Designing a minibinder against a Pseudanabaena nucleotidyltransferase domain-containing protein

The surface this binder covers is made of a helix bearing aromatic and charged side chains, a neighbouring strand, and the loop that follows that strand. It belongs to a nucleotidyltransferase domain-containing protein from Pseudanabaena, and the binder is a helical miniprotein of 86 residues.

Target sequence: MSKTALELTLHERKAYCPARNLDSLQDEARWTEAWKIVHKIASLLRDRYRTKQIIVFGSLTNKERFTRYSDIDLAISGLTFKQFYQAVDDIELLARDFKVDLVNLDRCRQSVAERINREGLAI

Starting binder sequence: MSQAERFRRERERQVRMLLRRLDRDGMPERVIAVVRRLARSAPEDASPEELFQEIIRRVRADFGDELVQALKAHIEEVAEEFDASQ

Predicted complex (target, then binder):
């Protein structure tokens, strides 16, 4: 027995529109891939540097805001100025499929540090 | 001294160091112009790191990876000199 449109829940109506589901699946797949890359970056940072903190912030912390066009936003601490630029290069090589925005928590603008501390996810 | 004032002084010093190195290396004037323009338009409270990342991004977009690698080498030398002065 088929349901009428009036009997469908909001969730069922979203599933009934396949074109929207394809976009959601692409975004979700990208989000999952982004988190895999973040964990690889974290391992690299811990292995090569004395990183004190690694914080994920921005849209990657909220699956509903993350799209296939989203950047990876990371903040790190405990690196010297030179080490920070070395880490940027290492991350660019590791994560070529993503644009990774890296913030030095020790030397960023106060407004940026406040947002990261409020919204970020420490890993 | 506020963090914003400290960052402004550090940006100005490090940009001067970078521009001197780029000039000695014979970096094309159009690259040097981008560096000067971005340094002048930087937010008052931007850190040197934020400024240099923006410079790298813009030079890569406008001129490609070859000039970016030379630029990064000079930035690393500026960063090393800064770290040694701490």
């Amino acid at each position: 027995m088929s349901k009428t449109a009036l009997e469908l829940t909001l969730h069922e109506r979203k599933a009934y529109c396949p074109a929207r589901n394809l976009d959601s699946l692409q975004d979700e797949a990208r989000w999952t891939e982004a988190w895999k890359i973040v964990h690889k970056i974290a391992s690299l940072l811990r292995d090569r540097y004395r990183t004190k903190q690694i914080i994920v912030f921005g849209s990657l912390t909220n699956k509903e805001r993350f799209t296939r066009y989203s950047d990876i936003d990371l903040a790190i601490s405990g690196l010297t100025f030179k080490q920070f630029y070395q880490a940027v290069d290492d991350i660019e090589l590791l994560a070529r499929d993503f644009k990774v925005d890296l913030v030095n928590l020790d030397r960023c603008r106060q407004s940026v540090a406040e947002r990261i501390n409020r919204e970020g996810l420490a890993i | 001294m506020s963090q914003a004032e400290r960052f402004r002084r550090e940006r100005e010093r490090q940009v001067r160091m970078l521009l001197r190195r780029l000039d000695r290396d014979g970096m094309p004037e159009r690259v040097i112009a981008v560096v000067r323009r971005l340094a002048r338009s930087a937010p008052e409270d931007a850190s040197p790191e934020e400024l240099f990342q923006e410079i790298i991004r813009r030079v890569r977009a406008d001129f490609g990876d070859e000039l970016v690698q030379a630029l990064k080498a000079h930035i690393e030398e500026v960063a090393e000199e800064f770290d040694a002065s701490q």

Every structure here, and every verdict on whether a change strengthens, weakens or preserves binding, is computed rather than measured. Each step makes one substitution in the baseline, meaning the best binder so far, and the substitution is carried forward only if it improves on that baseline.

Step 1. F7Y adds a hydroxyl to a ring in binder helix 1. The starting design cannot be placed reliably on the target, so F7 has no contacts to describe. The variant's predicted affinity roughly matches the baseline's. Y7 rests against target R107, but this brings no clear benefit, and phenylalanine stays.

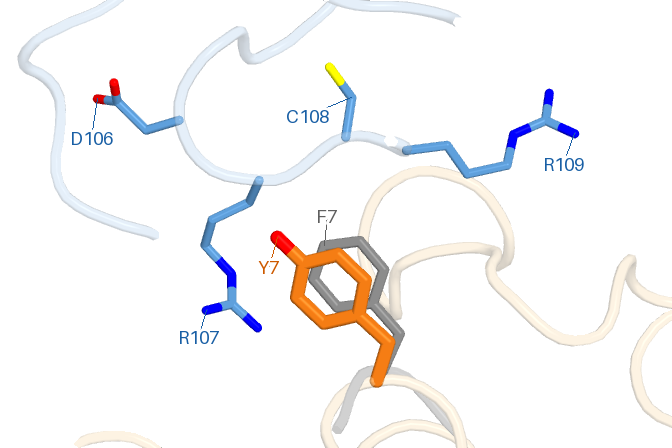
F7Y near target D106, R107, C108 and R109, with the old side chain gray, the new one orange and target residues blue. Throughout, dashed lines are the polar contacts of just the one model drawn; the text follows the consensus of the predictions, so the two can differ.

Step 2. F82Y makes the same chemical change in binder helix 4, where the old residue's partners are equally uncertain. Predicted binding goes up sharply, and this variant becomes the baseline. The binder now has a credible position on the target, with Y82 against target F81. That contact alone does not explain so large a gain, since phenylalanine can also pack against an aromatic ring.

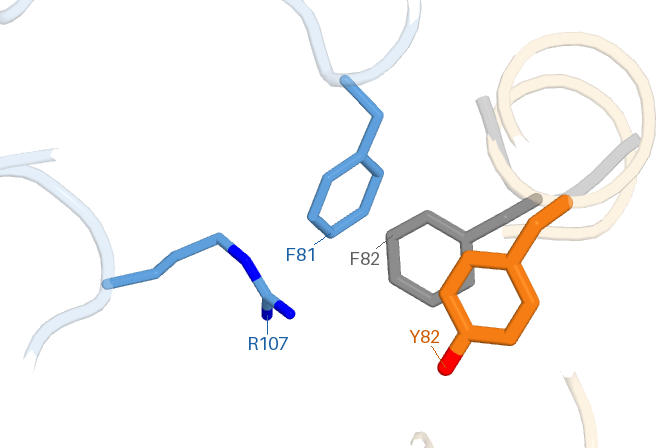
F82Y with target F81 and R107.

Step 3. I56R puts a long, positive side chain in binder helix 3, replacing an isoleucine that only grazes target E92. Compared with the baseline, it produces much tighter predicted binding and is kept alongside F82Y. R56 forms salt bridges with target D89 and E92, and binder D83 gains contact with target T80. The two target carboxylates lie about one helical turn apart, and arginine probably succeeds by reaching both with a complementary charge.

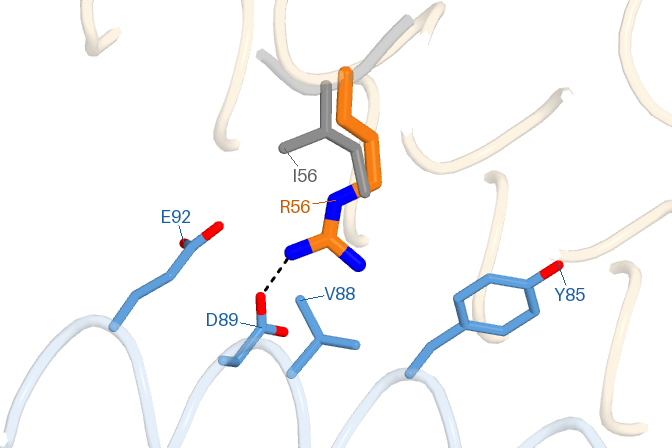
I56R with target Y85, V88, D89 and E92.

Step 4. K72Y replaces a lysine in binder helix 4 that lies against target D89 and forms salt bridges with it and with E92. Modelled binding drops, so lysine stays. Y72 still touches target D89 and hydrogen-bonds to E92. Elsewhere, binder Q14 and P48 gain contacts, while binder D83 leaves target T80. A neutral hydroxyl seems a poor exchange for a positive charge beside this acidic pair.

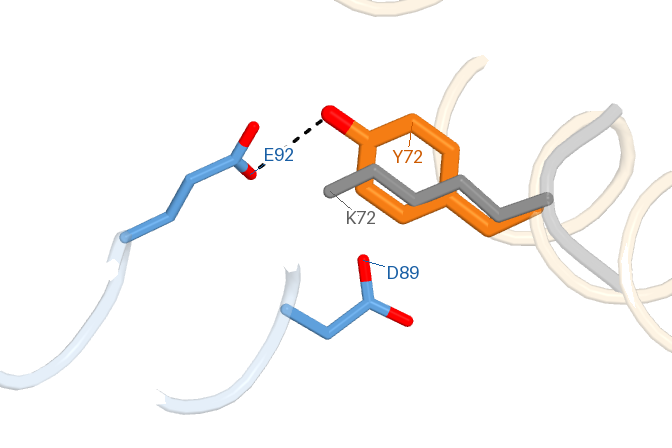
K72Y with target D89 and E92.

Step 5. Q14R lengthens and charges a residue in binder helix 1 that just brushes target F81. Predicted affinity is severely compromised, and the substitution is discarded. R14 makes a hydrogen bond to target Y85, but binder A79 loses target K82, and binder D83 loses both target T80 and its hydrogen bond to the F81 backbone. Accommodating arginine may displace helix 4, so that a local gain costs contacts elsewhere.

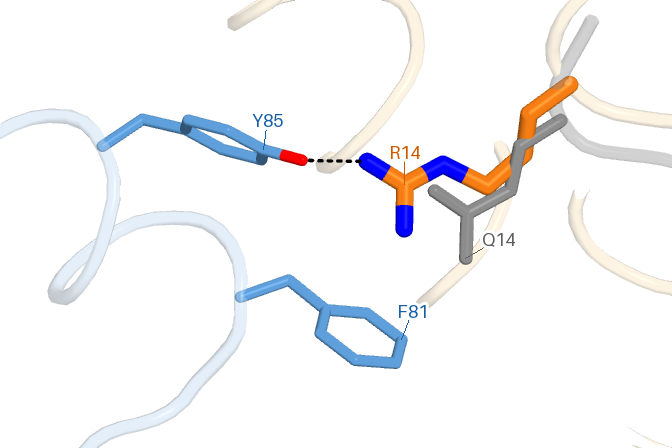
Q14R with target F81 and Y85.

Step 6. R56L exchanges the helix 3 arginine that pairs with target D89 and E92 for a hydrophobic side chain. The variant's computed affinity is greatly decreased relative to the baseline, which keeps arginine. The binder no longer settles into a dependable position, so no new contacts can be assigned. With both leucine and isoleucine faring much worse here, the likely requirement is positive charge with enough reach.

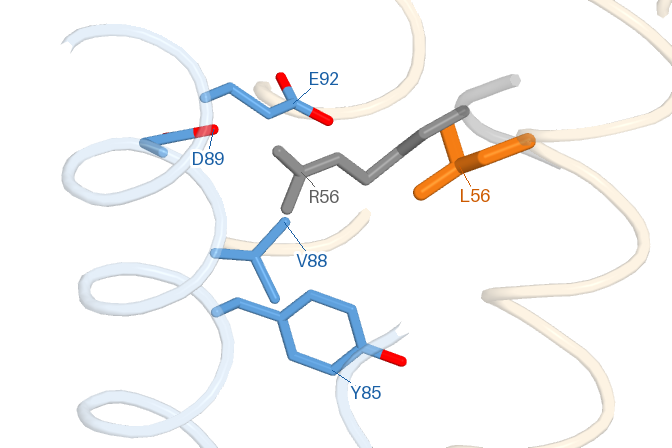
R56L with target Y85, V88, D89 and E92.

Step 7. E50T shortens and neutralizes a glutamate in binder helix 3 that lies along target R109 and forms a salt bridge with it. Predicted binding goes down, and glutamate is retained. T50 finds no consistent partner, and binder Q3 loses its hydrogen bond to the backbone of target C108. Threonine presumably lacks both the length and the charge to hold the arginine.

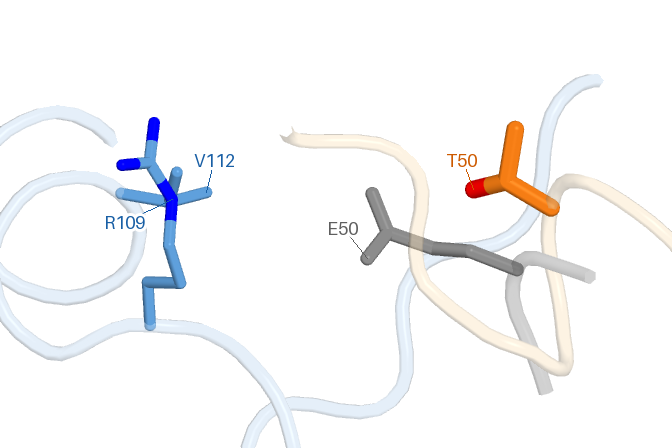
E50T with target R109 and V112.

Step 8. A79S adds a hydroxyl to an alanine in binder helix 4 that nestles among target F81, K82 and Y85. Against the baseline, it produces far looser predicted binding and is set aside. S79 keeps target F81 and K82 but loses Y85, and binder D83 loses target T80. Binder E76 also moves away from the like charge of target D89, evidently without compensating. A polar group is probably costly in this snug, largely nonpolar spot.

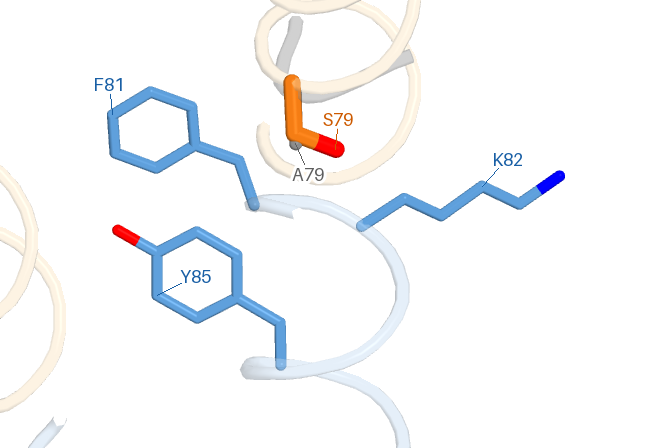
A79S with target F81, K82 and Y85.

Step 9. D45Y places an aromatic ring in a binder loop, where aspartate touches target R109 and makes a salt bridge to it. Computed binding falls, leaving the baseline as it is. Y45 still lies against target R109, but the salt bridge is gone, as is the one from binder E50. The two binder acids may cooperate in positioning this arginine, so that removing one disturbs the other.

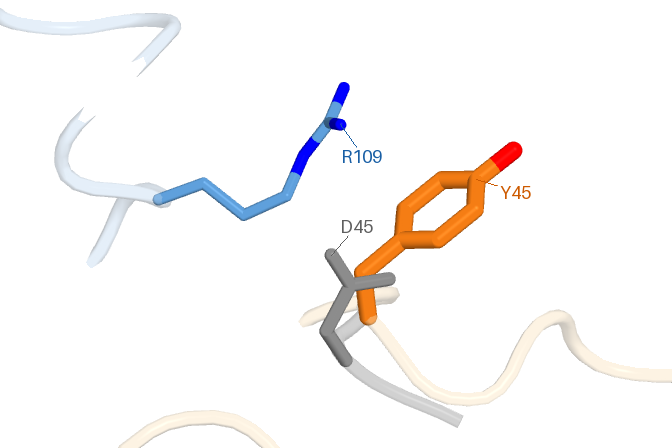
D45Y with target R109.

Step 10. F7Q puts a polar amide in place of the helix 1 ring, which in the current baseline contacts target R107 and C108. Predicted affinity is essentially unaltered, and F7 remains. Q7 hydrogen-bonds to the backbone of target R107, while the backbone of binder P48 gains a hydrogen bond to target Y85. These polar contacts may roughly repay the lost packing.

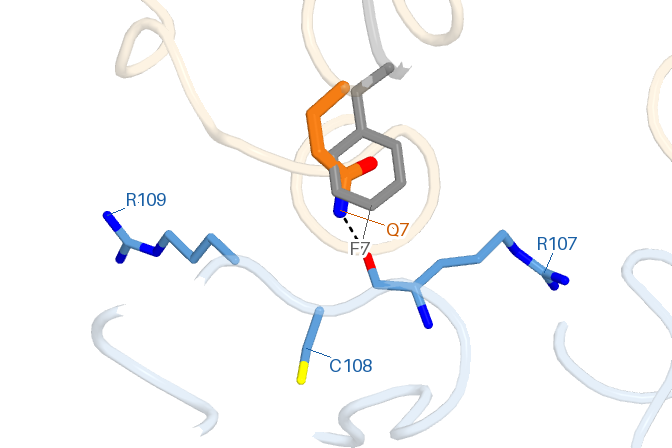
F7Q with target R107, C108 and R109.

Step 11. E49I changes a glutamate in binder helix 3 that touches target F81, F84, N104 and R107, with a hydrogen bond to N104 and a salt bridge to R107. The variant's modelled affinity is about equal to the baseline's, so it is not adopted. I49 touches the same residues plus target Y85, without those polar bonds, and several other binder contacts come and go. Hydrophobic packing among the rings plausibly offsets what the carboxylate provides.

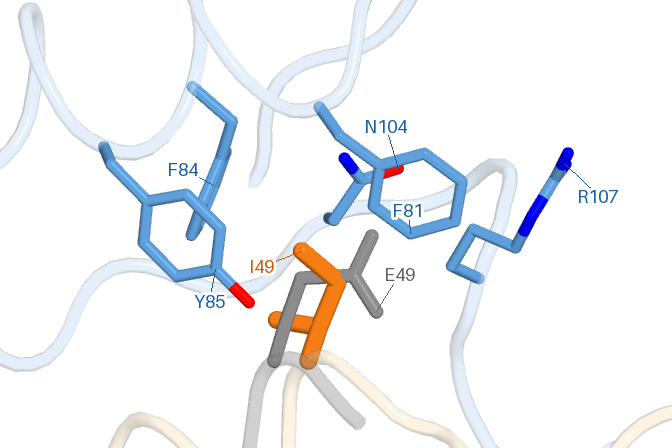
E49I with target F81, F84, Y85, N104 and R107.

Step 12. D83F replaces an aspartate in binder helix 4 that sits against target T80 and F81, hydrogen-bonding to T80 and to the backbone of F81 and K82. Predicted binding goes down steeply, and aspartate stays. The variant has no trustworthy placement on the target. The aspartate appears to cap the start of the target helix, where backbone NH groups need acceptors, and phenylalanine has no oxygen to offer them.

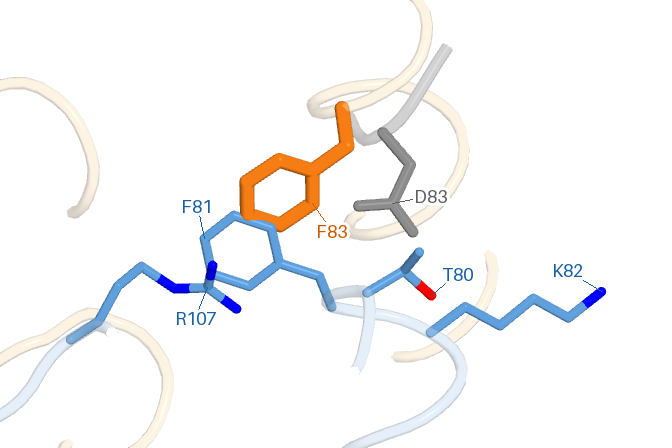
D83F, with the variant laid onto the earlier design's pose, beside target T80, F81, K82 and R107.

Step 13. Y82R swaps the helix 4 tyrosine resting on target F81 for a flexible, charged side chain. Compared with the baseline, it produces roughly equivalent predicted binding, and tyrosine is retained. R82 also lies against target F81. Arginine can meet a ring with its aliphatic stem or its flat guanidinium group, which may be all this contact needs.

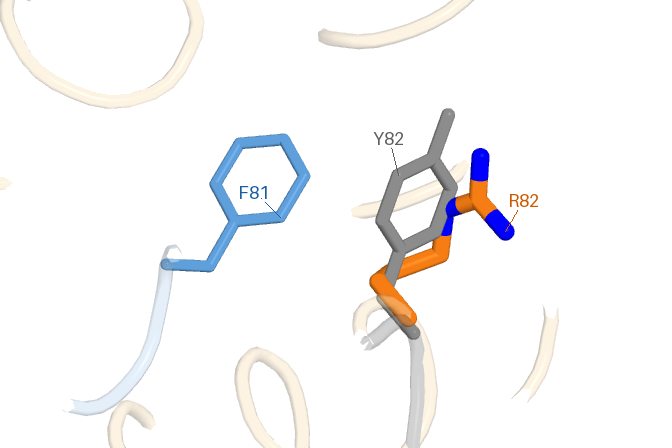
Y82R with target F81.

Step 14. A79W brings a large ring system to the helix 4 position that touches target F81, K82 and Y85. Modelled binding drops a long way, so alanine stays. W79 reaches only target F81. Binder R56 gains target Y85, but binder E49 loses its hydrogen bond to target N104, binder K72 its salt bridge to target E92, and binder E80 its contact with target K82. Tryptophan probably wedges the surfaces apart. Taken with serine, this suggests a need for something both small and nonpolar.

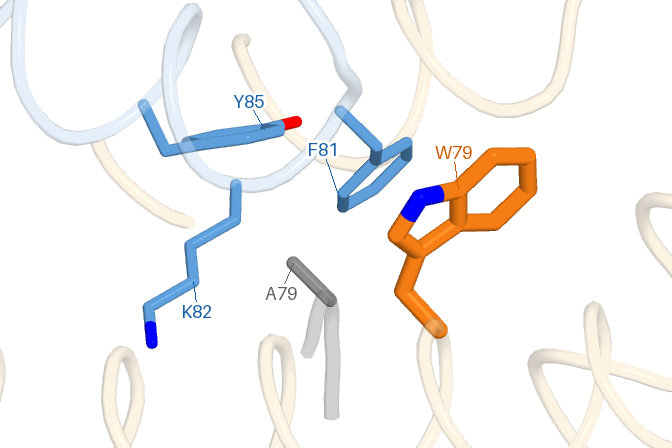
A79W with target F81, K82 and Y85.

Step 15. E76D shortens an acidic side chain in binder helix 4 that sits near another negative charge, target D89. Predicted affinity is compromised, and the substitution is dropped. D76 remains close to target D89, so the likely repulsion persists. Binder Q14 gains target F81, while binder Q3 loses its hydrogen bond to the backbone of target C108. These contacts do not clearly explain the decline.

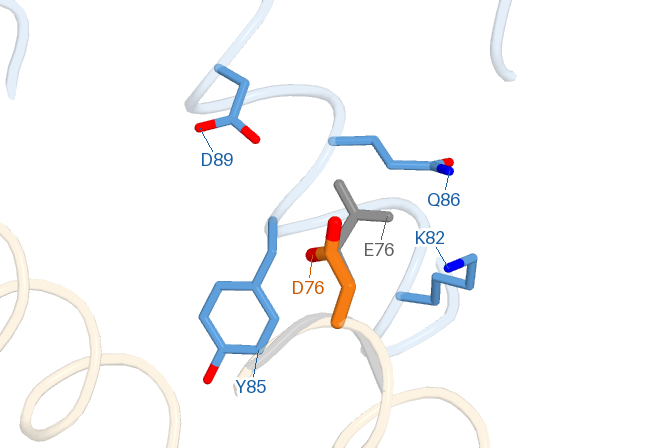
E76D with target K82, Y85, Q86 and D89.

Step 16. Y82F removes the hydroxyl from the binder tyrosine lying on target F81, restoring the starting residue. The variant's predicted affinity is on a par with the baseline's, and Y82 stays. F82 keeps the contact, while binder Q14 and R56 gain target F81 and V88, respectively. The hydroxyl that matters so much in step 2 is thus dispensable here, perhaps because R56 now holds the binder in place. A substitution's value can depend on the rest of the sequence.

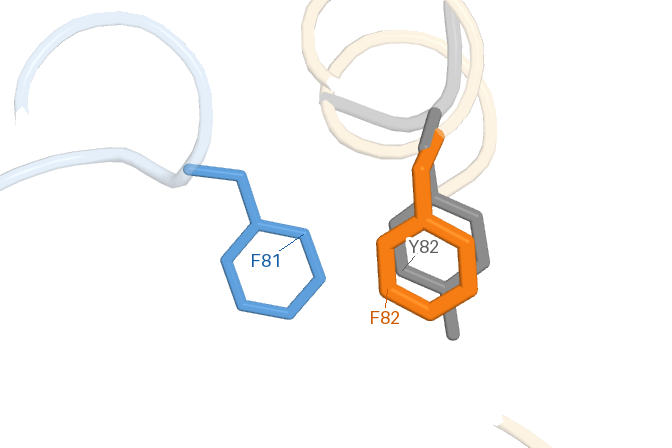
Y82F with target F81.

Step 17. D45H puts histidine in place of the binder loop aspartate that pairs with target R109. Computed binding goes down, and the baseline stands. H45 touches target R109 without a salt bridge, and binder E50 again loses its own bridge. The parallel with tyrosine supports the inference that negative charge is what this position contributes.

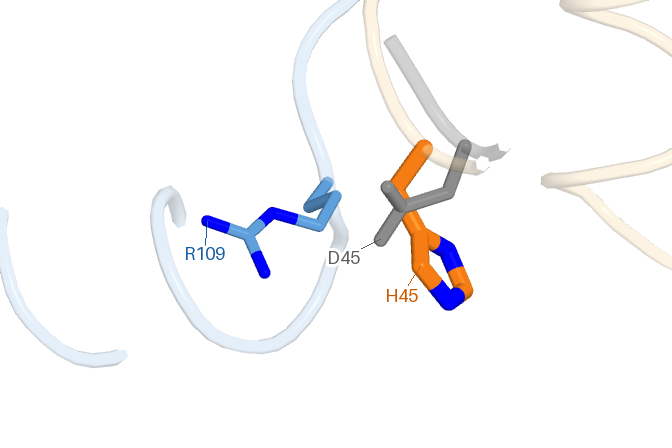
D45H with target R109.

Step 18. S47P changes a loop serine just before binder helix 3 that hydrogen-bonds to the backbone of target R107. Compared with the baseline, it produces tighter predicted binding and is kept. P47 trades that bond for packing against target R107. Binder R56 gains target V88, while binder Q3 loses its bond to the backbone of target C108. Proline restricts backbone motion and, next to binder P48, may stiffen the loop in a shape that suits the target.

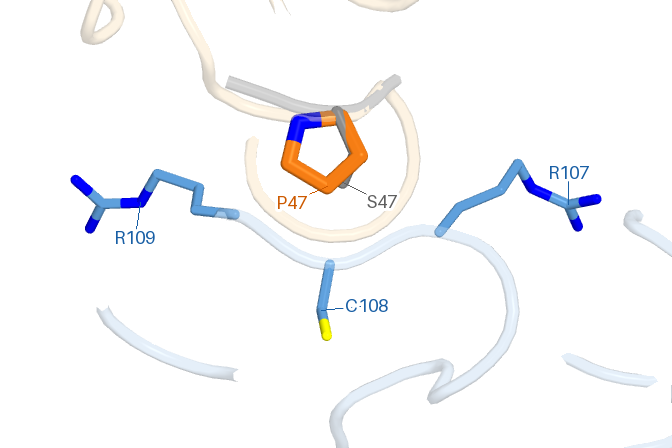
S47P with target R107, C108 and R109.

The best design overall carries F82Y, I56R and S47P. It is predicted to bind far better than the starting design, and its interface is modelled with confidence.

Final binder sequence: MSQAERFRRERERQVRMLLRRLDRDGMPERVIAVVRRLARSAPEDAPPEELFQEIRRRVRADFGDELVQALKAHIEEVAEEYDASQ

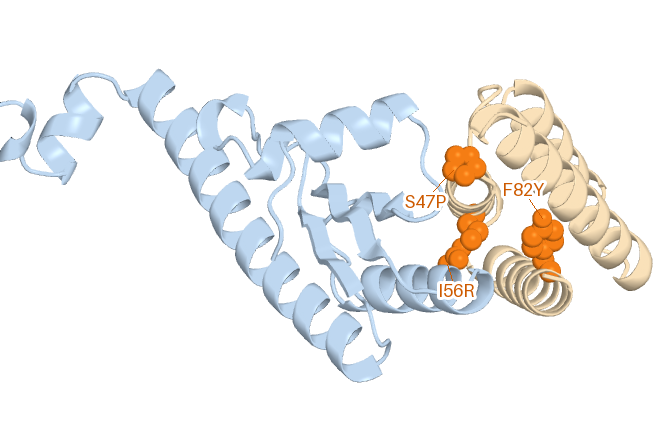
The whole final complex, with the target pale blue, the binder pale orange and the side chains changed by S47P, I56R and F82Y as orange spheres.

What the predictions favor against this target is, first, matched charge on either side of an aromatic patch. The acidic target pair D89 and E92 calls for long, positive side chains, supplied by binder R56 and K72. Target R109 calls for acids, supplied by binder D45 and E50. Every neutral residue tried at those four positions fares worse, even when it keeps touching the target. Binder R57, R60 and E80 add salt bridges to target D101, E92 and K82, respectively, although no step tests them.

Around target F81 and Y85, the predictions favor a close fit. Binder position 79 does best with a small, nonpolar alanine, and position 83 with an aspartate that can accept hydrogen bonds from the start of the target helix. In the loop facing target R107, proline is preferred to serine at binder position 47. There is more freedom at binder positions 7 and 49, and at 82 once R56 is present, where quite different side chains give similar predicted binding.

The changes to avoid are removing the paired charges, putting a hydroxyl or a bulky ring at binder position 79, and exchanging the aspartate at 83 for a hydrophobic ring. Arginine at binder position 14 and aspartate at 76 are also disfavored, and the former shows why a new hydrogen bond has to be weighed against what happens across the rest of the interface.